# Fitting a minibinder to a charged surface on a HEPN domain protein

How does a binder grip a surface crowded with charged side chains? This site on a RiboL-PSP-HEPN domain-containing protein from Pseudomonadota combines helices rich in lysine and arginine with a proline-rich loop and scattered nonpolar residues. Burying charges is costly, so an 88-residue minibinder must find hydrocarbon to cover while leaving polar groups paired or in water.

Target sequence: MPATALSHFQQDIQRAKELKLHADSLGNSVLRDDVYRSSWMMAVGALDAYFCDAFADVLSKILNAKNKDDSVKLTDKIKSLKLPISSLLQFGSSNTSWKWRNAARELIEKDNVLSLKKVKDLFNHIMDDHNKILSKDMMENWLLNKSAKHRLMGISATEYRRLSQGDKNKKKKAMQDKLGSRYEKIIQRRHDCIHNCDRPKVSPQPISDIELEKVLEDVEFLVLSLNQHIDRNLRRHLISMGCSRTLVRRVNA

Starting binder sequence: MSLAERDYDALYRKFLDLYARRGPGSDKDFYDIVFLVIYSPSMSEDQKFDLLSEMFGRIGDPALRRFFLQSIRWINPKLYERVVRRFR

The predicted pose of the binder on its target:
Amino acid sequence: MPATALSHFQQDIQRAKELKLHADSLGNSVLRDDVYRSSWMMAVGALDAYFCDAFADVLSKILNAKNKDDSVKLTDKIKSLKLPISSLLQFGSSNTSWKWRNAARELIEKDNVLSLKKVKDLFNHIMDDHNKILSKDMMENWLLNKSAKHRLMGISATEYRRLSQGDKNKKKKAMQDKLGSRYEKIIQRRHDCIHNCDRPKVSPQPISDIELEKVLEDVEFLVLSLNQHIDRNLRRHLISMGCSRTLVRRVNA
Amino acid sequence: MSLAERDYDALYRKFLDLYARRGPGSDKDFYDIVFLVIYSPSMSEDQKFDLLSEMFGRIGDPALRRFFLQSIRWINPKLYERVVRRFR
């Protein structure tokens, strides 16, 4: 069976980490900084590929379950999913996963730049309403149960636990916005590297080894945490659509 | 003394040392310290603004002043706007 979206990401992020490790051994130079930039670009590429692979994998499993058991009831959100016609023009290919990957890429990018807003919108067509990705509830869970860094959330778990319920609800939105802003900057840096060789004016923007270390950490955290959520909730979602436990196991095999 | 105040003081002392030892190729060190301030886990946004303003106010060299502001702009454009406004 093909490797999972997570396993592909783990290979990709490891390559980004190896680029940084190599650059760490170089003397201070433009070349070292360009290897750091390559590491950053690969990390964002790994993130983009993960979302494409994960969407294709989840959608394929849902559709396979419906194909094997016609009593499975697809949700209205899945039925309302609009895919680009270009992704469907390879109809009849034995590798249907490729057309879902292609469709996902077109739907999650704006002007060829990854958009977490578009990722959230796309995945929430195939996620249960109570288990949406990048939700306020997810932010709370990541803060309290996954040790999400302060640079992502803007608050510590200890400070958050002391808040009133009303203040907690307000802080969840602020955490959502902070996290979004962090990843938008990470993604924008890859675009700047490609578009203007990382120099908007006369000289290239500096790149810090400390900065890159935190970028690799934050990209990995996002993928591992999202993948765990998706994996845990897909089985439940399939059952809610009418799949037997046996069918769930066969589809996930 | 709070963790935020300790980190503020530690970063300011690191800046003063970098400034005293500055020479050709030092620009990256100043970019790094701007990054460490902006992404400090302990300091509030107002403390980050105060620290960057204090650092910027100590820089006499026009080229380094421009580079320091550009570093803030690259990392956090909103904070850049606050600092520039204070020094108009």
């Amino acid at each position: 069976m093909p490797a999972t979206a997570l396993s592909h990401f783990q290979q990709d992020i490891q390559r980004a980490k190896e680029l940084k490790l190599h650059a760490d051994s170089l003397g201070n130079s433009v070349l070292r900084d360009d290897v750091y930039r390559s590491s950053w670009m690969m990390a964002v590429g790994a993130l983009d590929a993960y979302f494409c692979d994960a969407f294709a994998d989840v959608l394929s499993k849902i559709l396979n379950a419906k194909n094997k058991d016609d009593s499975v009831k697809l949700t209205d959100k899945i039925k309302s999913l609009k895919l680009p016609i270009s992704s469907l023009l390879q109809f009849g290919s034995s590798n249907t996963s490729w057309k879902w990957r292609n469709a996902a890429r077109e739907l999650i990018e704006k002007d060829n730049v990854l958009s977490l807003k578009k990722v959230k919108d796309l995945f929430n067509h195939i996620m249960d309403d109570h288990n949406k990705i990048l939700s306020k509830d997810m932010m709370e869970n990541w803060l309290l149960n996954k040790s999400a860094k302060h640079r992502l959330m803007g608050i510590s778990a200890t400070e958050y636990r002391r808040l009133s319920q009303g203040d907690k609800n307000k802080k969840k939105k602020a955490m959502q916005d902070k996290l979004g802003s962090r990843y938008e900057k990470i993604i924008q840096r890859r675009h700047d590297c490609i578009h203007n060789c990382d120099r908007p004016k006369v000289s290239p923007q500096p790149i810090s080894d400390i900065e890159l270390e935190k970028v690799l950490e934050d990209v990995e955290f996002l993928v591992l945490s999202l993948n765990q959520h998706i994996d845990r909730n897909l089985r439940r979602h399939l059952i809610s659509m009418g799949c037997s436990r046996t069918l769930v196991r066969r589809v996930n095999a | 003394m709070s963790l935020a105040e300790r980190d503020y003081d530690a970063l300011y002392r690191k800046f003063l040392d970098l400034y005293a030892r500055r020479g050709p190729g030092s620009d990256k060190d100043f970019y790094d310290i701007v990054f460490l301030v902006i992404y400090s886990p302990s300091m509030s946004e107002d403390q980050k603004f105060d620290l960057l303003s204090e650092m910027f106010g100590r820089i006499g060299d026009p080229a380094l002043r421009r580079f320091f502001l550009q570093s803030i702009r690259w990392i956090n454009p909103k904070l850049y706007e606050r600092v520039v406004r204070r020094f108009r």

All structures and binding effects here are computed predictions, with no laboratory measurement behind them.

At the start, the binder's helix 2 supplies most of the interface. Its Tyr31 hydrogen-bonds to target Gln205 and Glu211, while its Phe35 and Leu36 cover target Ile210. From binder helix 4, Phe67 and Trp74 meet target Pro206. Each mutant is built on and compared with the parent, the best design so far, and its edits carry forward only if it ranks higher.

## Y39W+N76D

In this model, Y39W+N76D appears to leave the binder far better at binding the target. On binder helix 2, Tyr39 rests against target Arg151; in a shifted pose, Trp39 reaches target Leu152, Lys178, Arg182 and Lys214. The broader indole plausibly covers more of their hydrocarbon. Binder loop residue 76 gives up a faint contact with target Lys185. Neither edit is isolated, and both pass into the new parent.

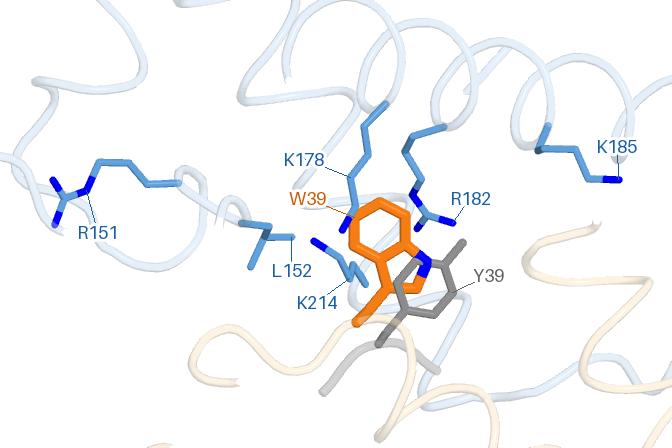
Y39W, with the old side chain in gray, the new one in orange, and target residues including Arg151, Leu152, Lys178 and Arg182 in blue. Here and below, any dashes link polar atoms that lie close in one sampled model; only those that persist from model to model count as bonds in the text.

## F35R+S40W

The F35R+S40W mutant is predicted to lose much of its affinity. Binder Phe35 lies across target Ile210, Glu211 and Lys214, while binder loop residue Ser40 has no lasting partner. Arginine may bring charge to a patch better suited to a ring, but the mutant has no reliable pose to confirm this.

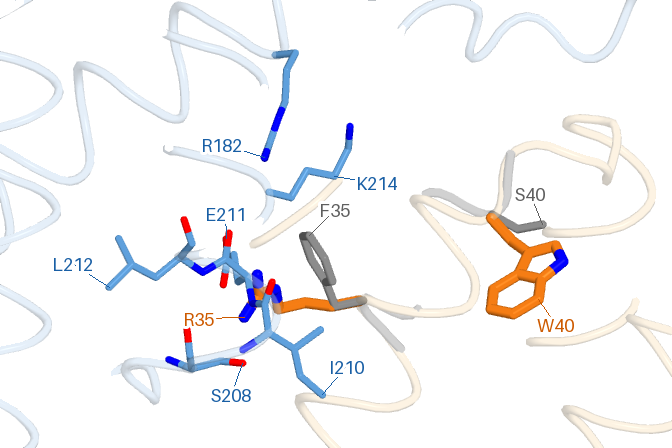
F35R+S40W laid onto the parent's pose, near target Arg182, Ile210, Glu211 and Lys214.

## E45K+F67H

Carrying E45K+F67H, the binder is expected to attach less firmly. Reversing the charge of Glu45, on binder helix 3, removes its salt bridge to target Lys178. The more polar His67 loses the binder phenylalanine's contact with target Pro206, and the pose shifts. Either loss could contribute.

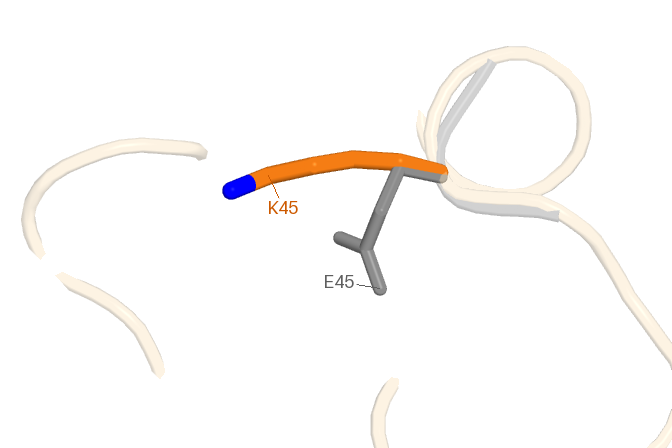
E45K, with the parent laid onto the new pose and no target residue near enough to draw.

## L36F+W74Y

In the L36F+W74Y mutant, modelled binding is much weaker than in the parent. Binder Phe36 still meets target Ile210, but the pose shifts and neighbouring Phe35 loses that contact, perhaps through crowding. Binder Tyr74 keeps target Gln205 and Pro206, yet lacks tryptophan's contact with target Pro204 and its backbone hydrogen bond to target Lys185.

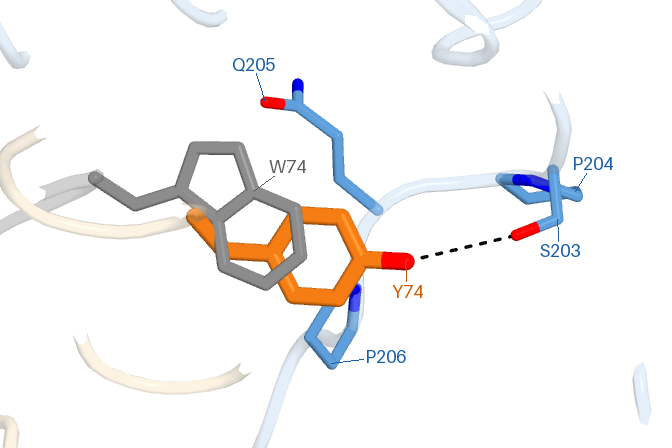
W74Y beside target Ser203, Pro204, Gln205 and Pro206.

## D32N+W39G

With D32N+W39G, the predicted interaction is severely undermined. In the parent, Asp32 of binder helix 2 hydrogen-bonds to target Ser208 near the like-charged Asp209. Asparagine might ease that repulsion, but glycine deletes the binder's indole at 39 and may loosen the helix. No dependable pose emerges to clarify either effect.

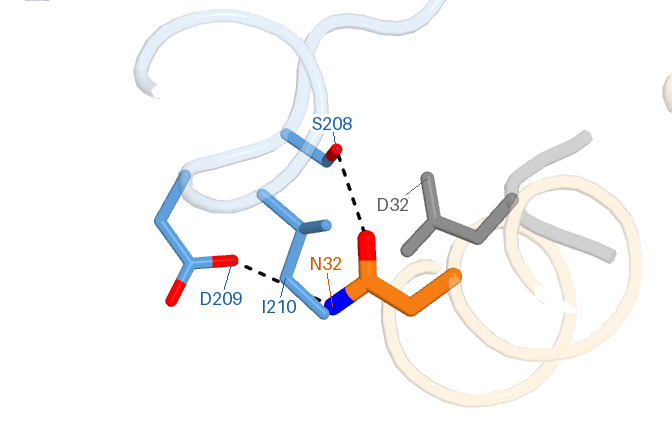
D32N beside target Ser208, Asp209 and Ile210.

## I33V+W74G

Against the target, I33V+W74G is computed to perform worse than the parent. Position 33 on binder helix 2 makes no sustained contact before or after. Binder Gly74 merely grazes target Lys185, giving up the ring's hold on target Pro204, Gln205 and Pro206. Binder Tyr31 also leaves Gln205 and Pro206, suggesting that the indole helps seat it.

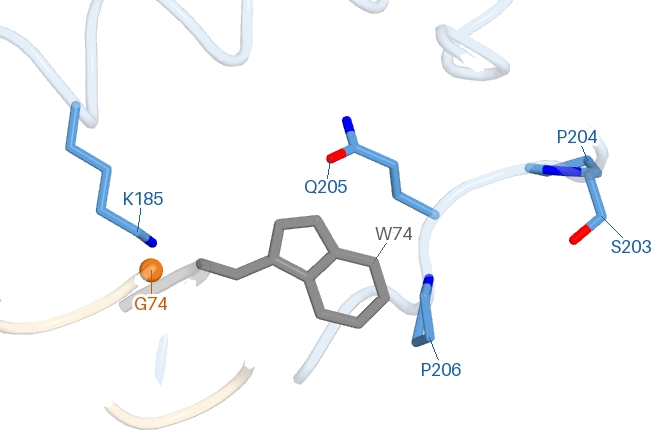
W74G with target Lys185 and the loop from Ser203 to Pro206.

## L36A+F67M

In this model, L36A+F67M appears to make the binder far worse at binding. Binder Ala36 no longer reaches target Ile210, and the flexible Met67 does not replace phenylalanine against target Pro206. Binder Tyr31 again slips off target Gln205 and Pro206. Reduced nonpolar coverage is a likely cause.

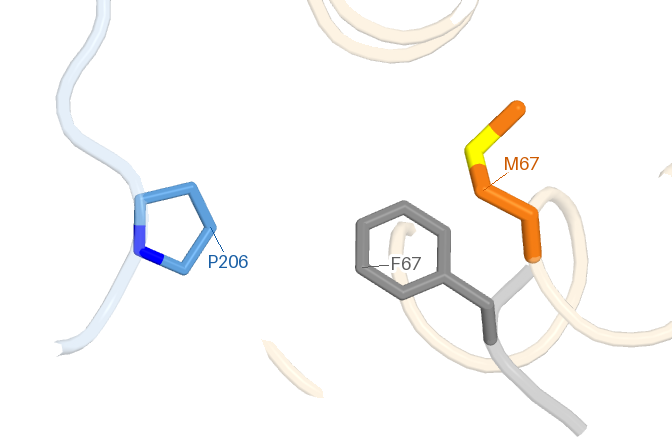
F67M beside target Pro206.

## R21K+W74Y

The R21K+W74Y mutant is expected to lose affinity. Position 21, on binder helix 1, stays out of steady contact. Binder Tyr74 preserves the backbone hydrogen bond to target Lys185 but loses the packing along target Pro204 to Pro206. An aromatic ring alone seems insufficient here.

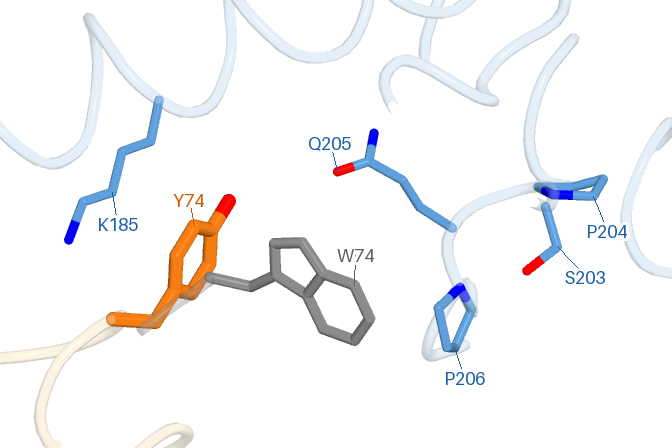
W74Y with target Lys185, Pro204, Gln205 and Pro206.

## F35D+W74I

Carrying F35D+W74I, the binder is predicted to attach far less firmly. Binder Asp35 keeps none of phenylalanine's packing, and its charge may be unwelcome near target Glu211. The binder adopts a different pose, with Ile74 against target Leu6, which suggests that the replaced rings help specify where it docks.

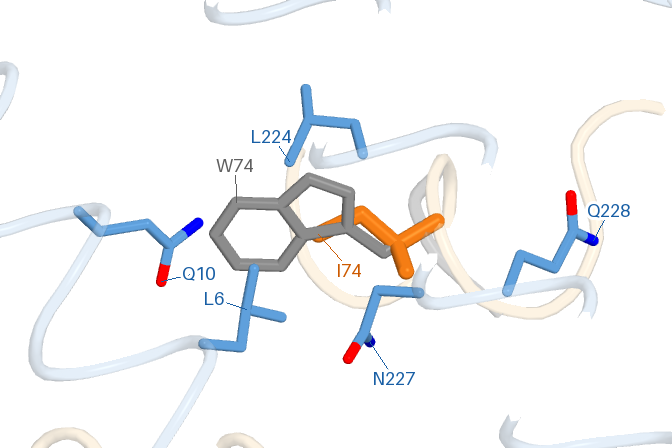
W74I near target Leu6, Gln10 and Leu224, with the parent laid onto the new pose.

## D29E+W74Y

In the D29E+W74Y mutant, computed binding is far weaker than in the parent. Binder Tyr74 keeps the backbone bond to target Lys185 and adds a hydrogen bond to target Arg189, apparently a poor exchange for the lost loop packing. Neither acid at 29, on binder helix 2, steadily touches the target. The contacts do not explain why this drop exceeds that of R21K+W74Y.

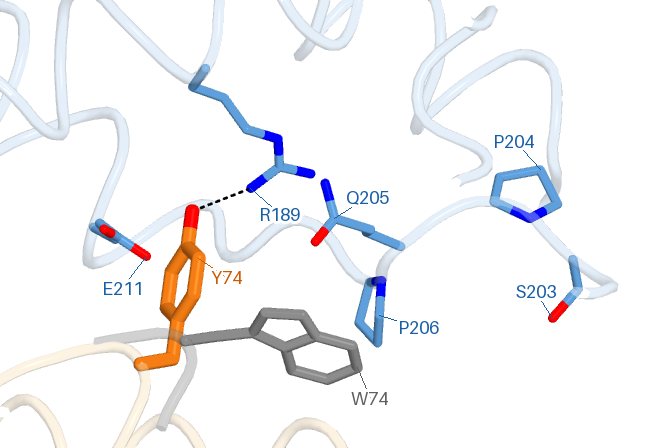
W74Y with target Arg189, Gln205, Pro206 and Glu211.

## W74N+P77Y

With W74N+P77Y, the modelled interaction is undermined. In a shifted pose, the binder's small, polar Asn74 retains the backbone bond to target Lys185 but none of the loop packing. On binder helix 5, Tyr77 loses proline's marginal contact with that lysine and supplies no replacement.

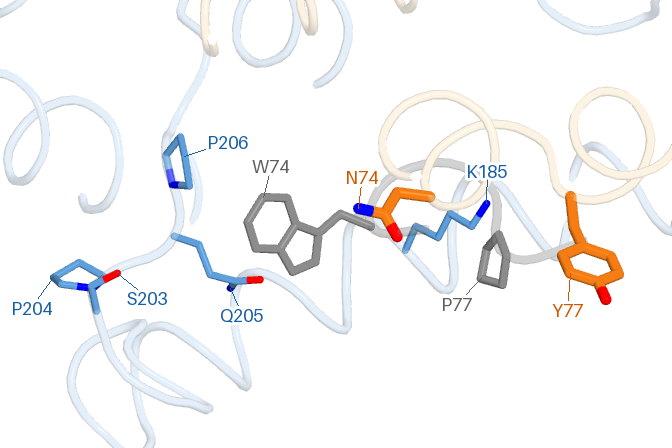
W74N+P77Y near target Lys185, Pro204, Gln205 and Pro206.

## W39Q+W74H

Against the target, W39Q+W74H is predicted to perform far worse than the parent. The binder trades its indoles, one against the target's basic helical patch and one against its proline-rich loop, for smaller polar groups. Lost packing is a reasonable explanation, although the pose is too uncertain to assign contacts.

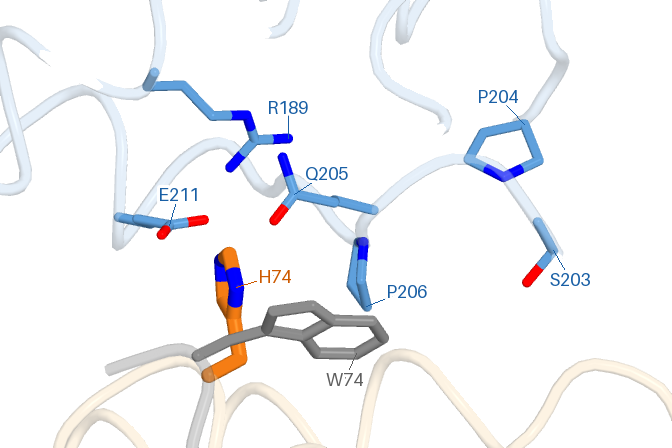
W74H with target Arg189, Pro204, Gln205 and Pro206.

## Y31L+W74Y

In this model, Y31L+W74Y appears to leave the binder much poorer at binding. Leucine lacks the hydroxyl through which binder Tyr31 can bond to target Gln205 and Glu211. With binder Trp74 also replaced and no trustworthy pose, that hydroxyl's share of the loss remains unknown.

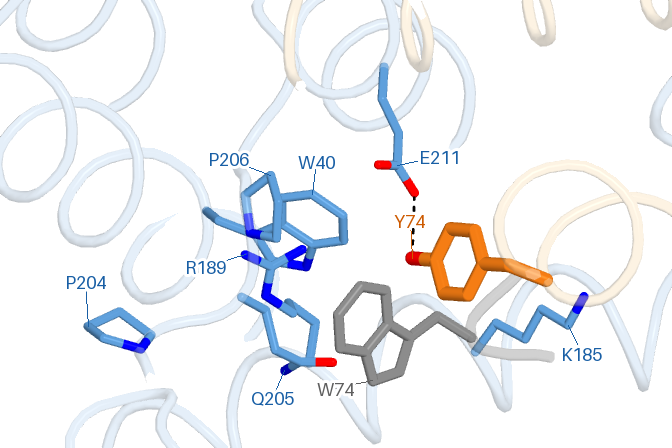
W74Y among target Lys185, Arg189, Gln205 and Pro206.

## Y31R+D32S

The Y31R+D32S mutant is predicted to suffer a large loss of affinity. The parent's hydrogen bonds from these positions to target Gln205, Glu211 and Ser208 disappear. In a different pose, binder Arg31 bonds to target Asn67, and binder Ser32 brushes target Lys99 and Trp100. The original pair probably helps align helix 2 on the site.

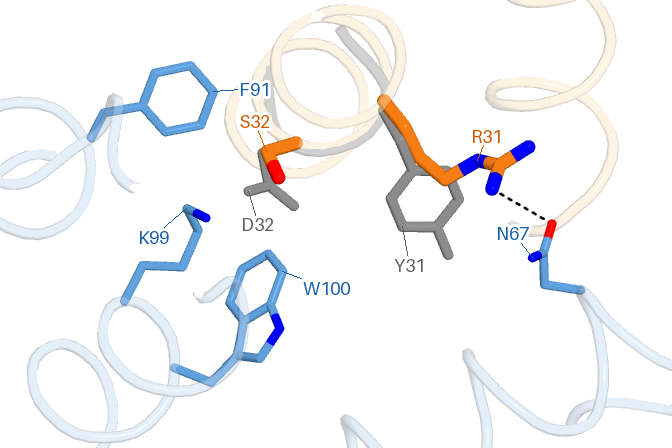
Y31R+D32S near target Asn67, Lys99 and Trp100, with the parent laid onto the new pose.

## P41W+R73S

Carrying P41W+R73S, the binder is expected to attach more firmly. Binder loop residue Pro41 only skims the target. Trp41 lies against target Leu152, Lys178, Leu179 and Arg182 and makes a backbone hydrogen bond to Lys178. Leucines and the long stems of basic residues plausibly suit an indole.

As the pose shifts, binder Trp39 gains a backbone bond to target Arg182 and contact with target Lys185, while binder Phe35 leaves target Ile210. Position 73 on binder helix 4 has no stable contact either way, so Trp41 is the likelier contributor, though it is not tested alone. This mutant becomes the parent.

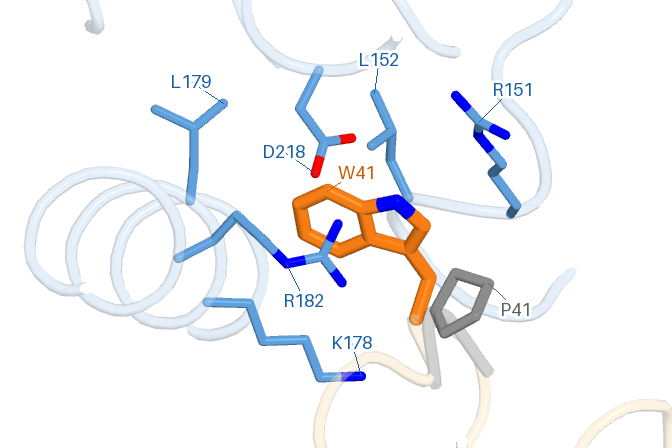
P41W among target Leu152, Lys178, Leu179 and Arg182, with the earlier binder laid onto the new pose.

## W41L+I75T

In the W41L+I75T mutant, predicted binding is much weaker than in the parent. Binder Leu41 keeps most of tryptophan's partners but misses target Leu179, and Thr75 on binder helix 4 loses light contacts with target Lys185 and Gln205. Binder Trp39 also loses its hydrogen bonds to target Arg182 and Asp218, so bulk at 41 may help position it.

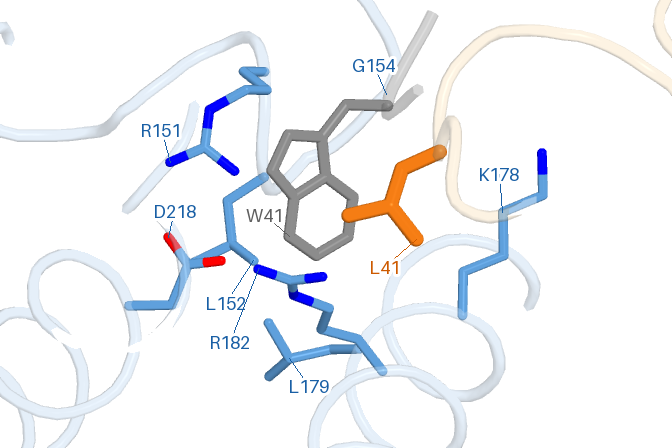
W41L with target Leu152, Lys178, Leu179 and Arg182.

## W39S+W41I

With W39S+W41I, the computed interaction is greatly undermined. Binder Ser39 retains none of tryptophan's contacts with target Arg182, Lys185, Ile186 and Asp218. Binder Ile41 leaves the patch around target Leu179 and meets only target Arg151. These smaller side chains seem unable to span the helical surface.

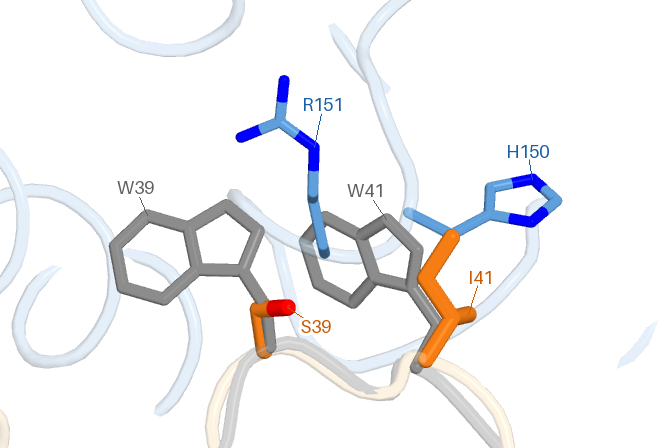
W39S+W41I near target His150 and Arg151, with the parent laid onto the new pose.

## Y39W+P41W+R73S+N76D

The best design overall carries Y39W+P41W+R73S+N76D. It is predicted to bind far better than the start, and its interface is modelled with confidence.

Final binder sequence: MSLAERDYDALYRKFLDLYARRGPGSDKDFYDIVFLVIWSWSMSEDQKFDLLSEMFGRIGDPALRRFFLQSISWIDPKLYERVVRRFR

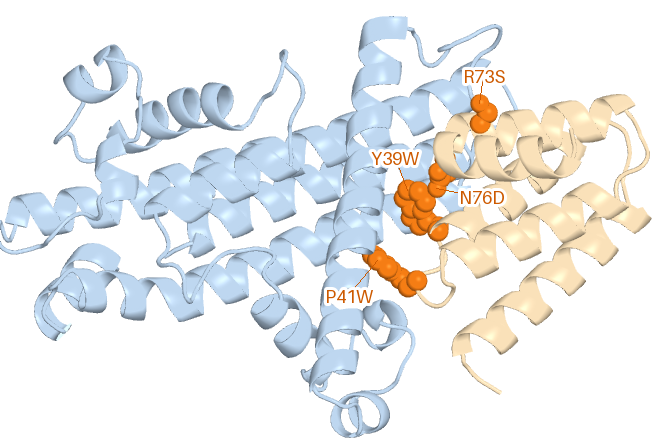
The final complex, with the target in pale blue, the binder in pale orange, and side chains that differ from the start as orange spheres.

## What this target wants

The predictions favor broad aromatic side chains supported by polar contacts, though paired edits leave individual contributions uncertain. Binder positions 39 and 41 do best with tryptophan, covering target Leu152, Leu179, Ile186 and nearby basic side chains. Against the target loop around Pro206, the preferred binder residues are Tyr31, which both packs and hydrogen-bonds, Phe67 and Trp74.

On binder helix 2, the favored designs keep Phe35 against target Glu211 and Lys214, Leu36 against target Ile210, and Asp32 bonded to target Ser208. In the final model, binder Lys28 and Asp76 form salt bridges with target Asp33 and Lys185, respectively.

The predictions argue against charge at binder positions 31 and 35, resizing Leu36, and replacing Phe67 with a polar or flexible residue. They also consistently disfavor shrinking the interface tryptophans, even to tyrosine at 74.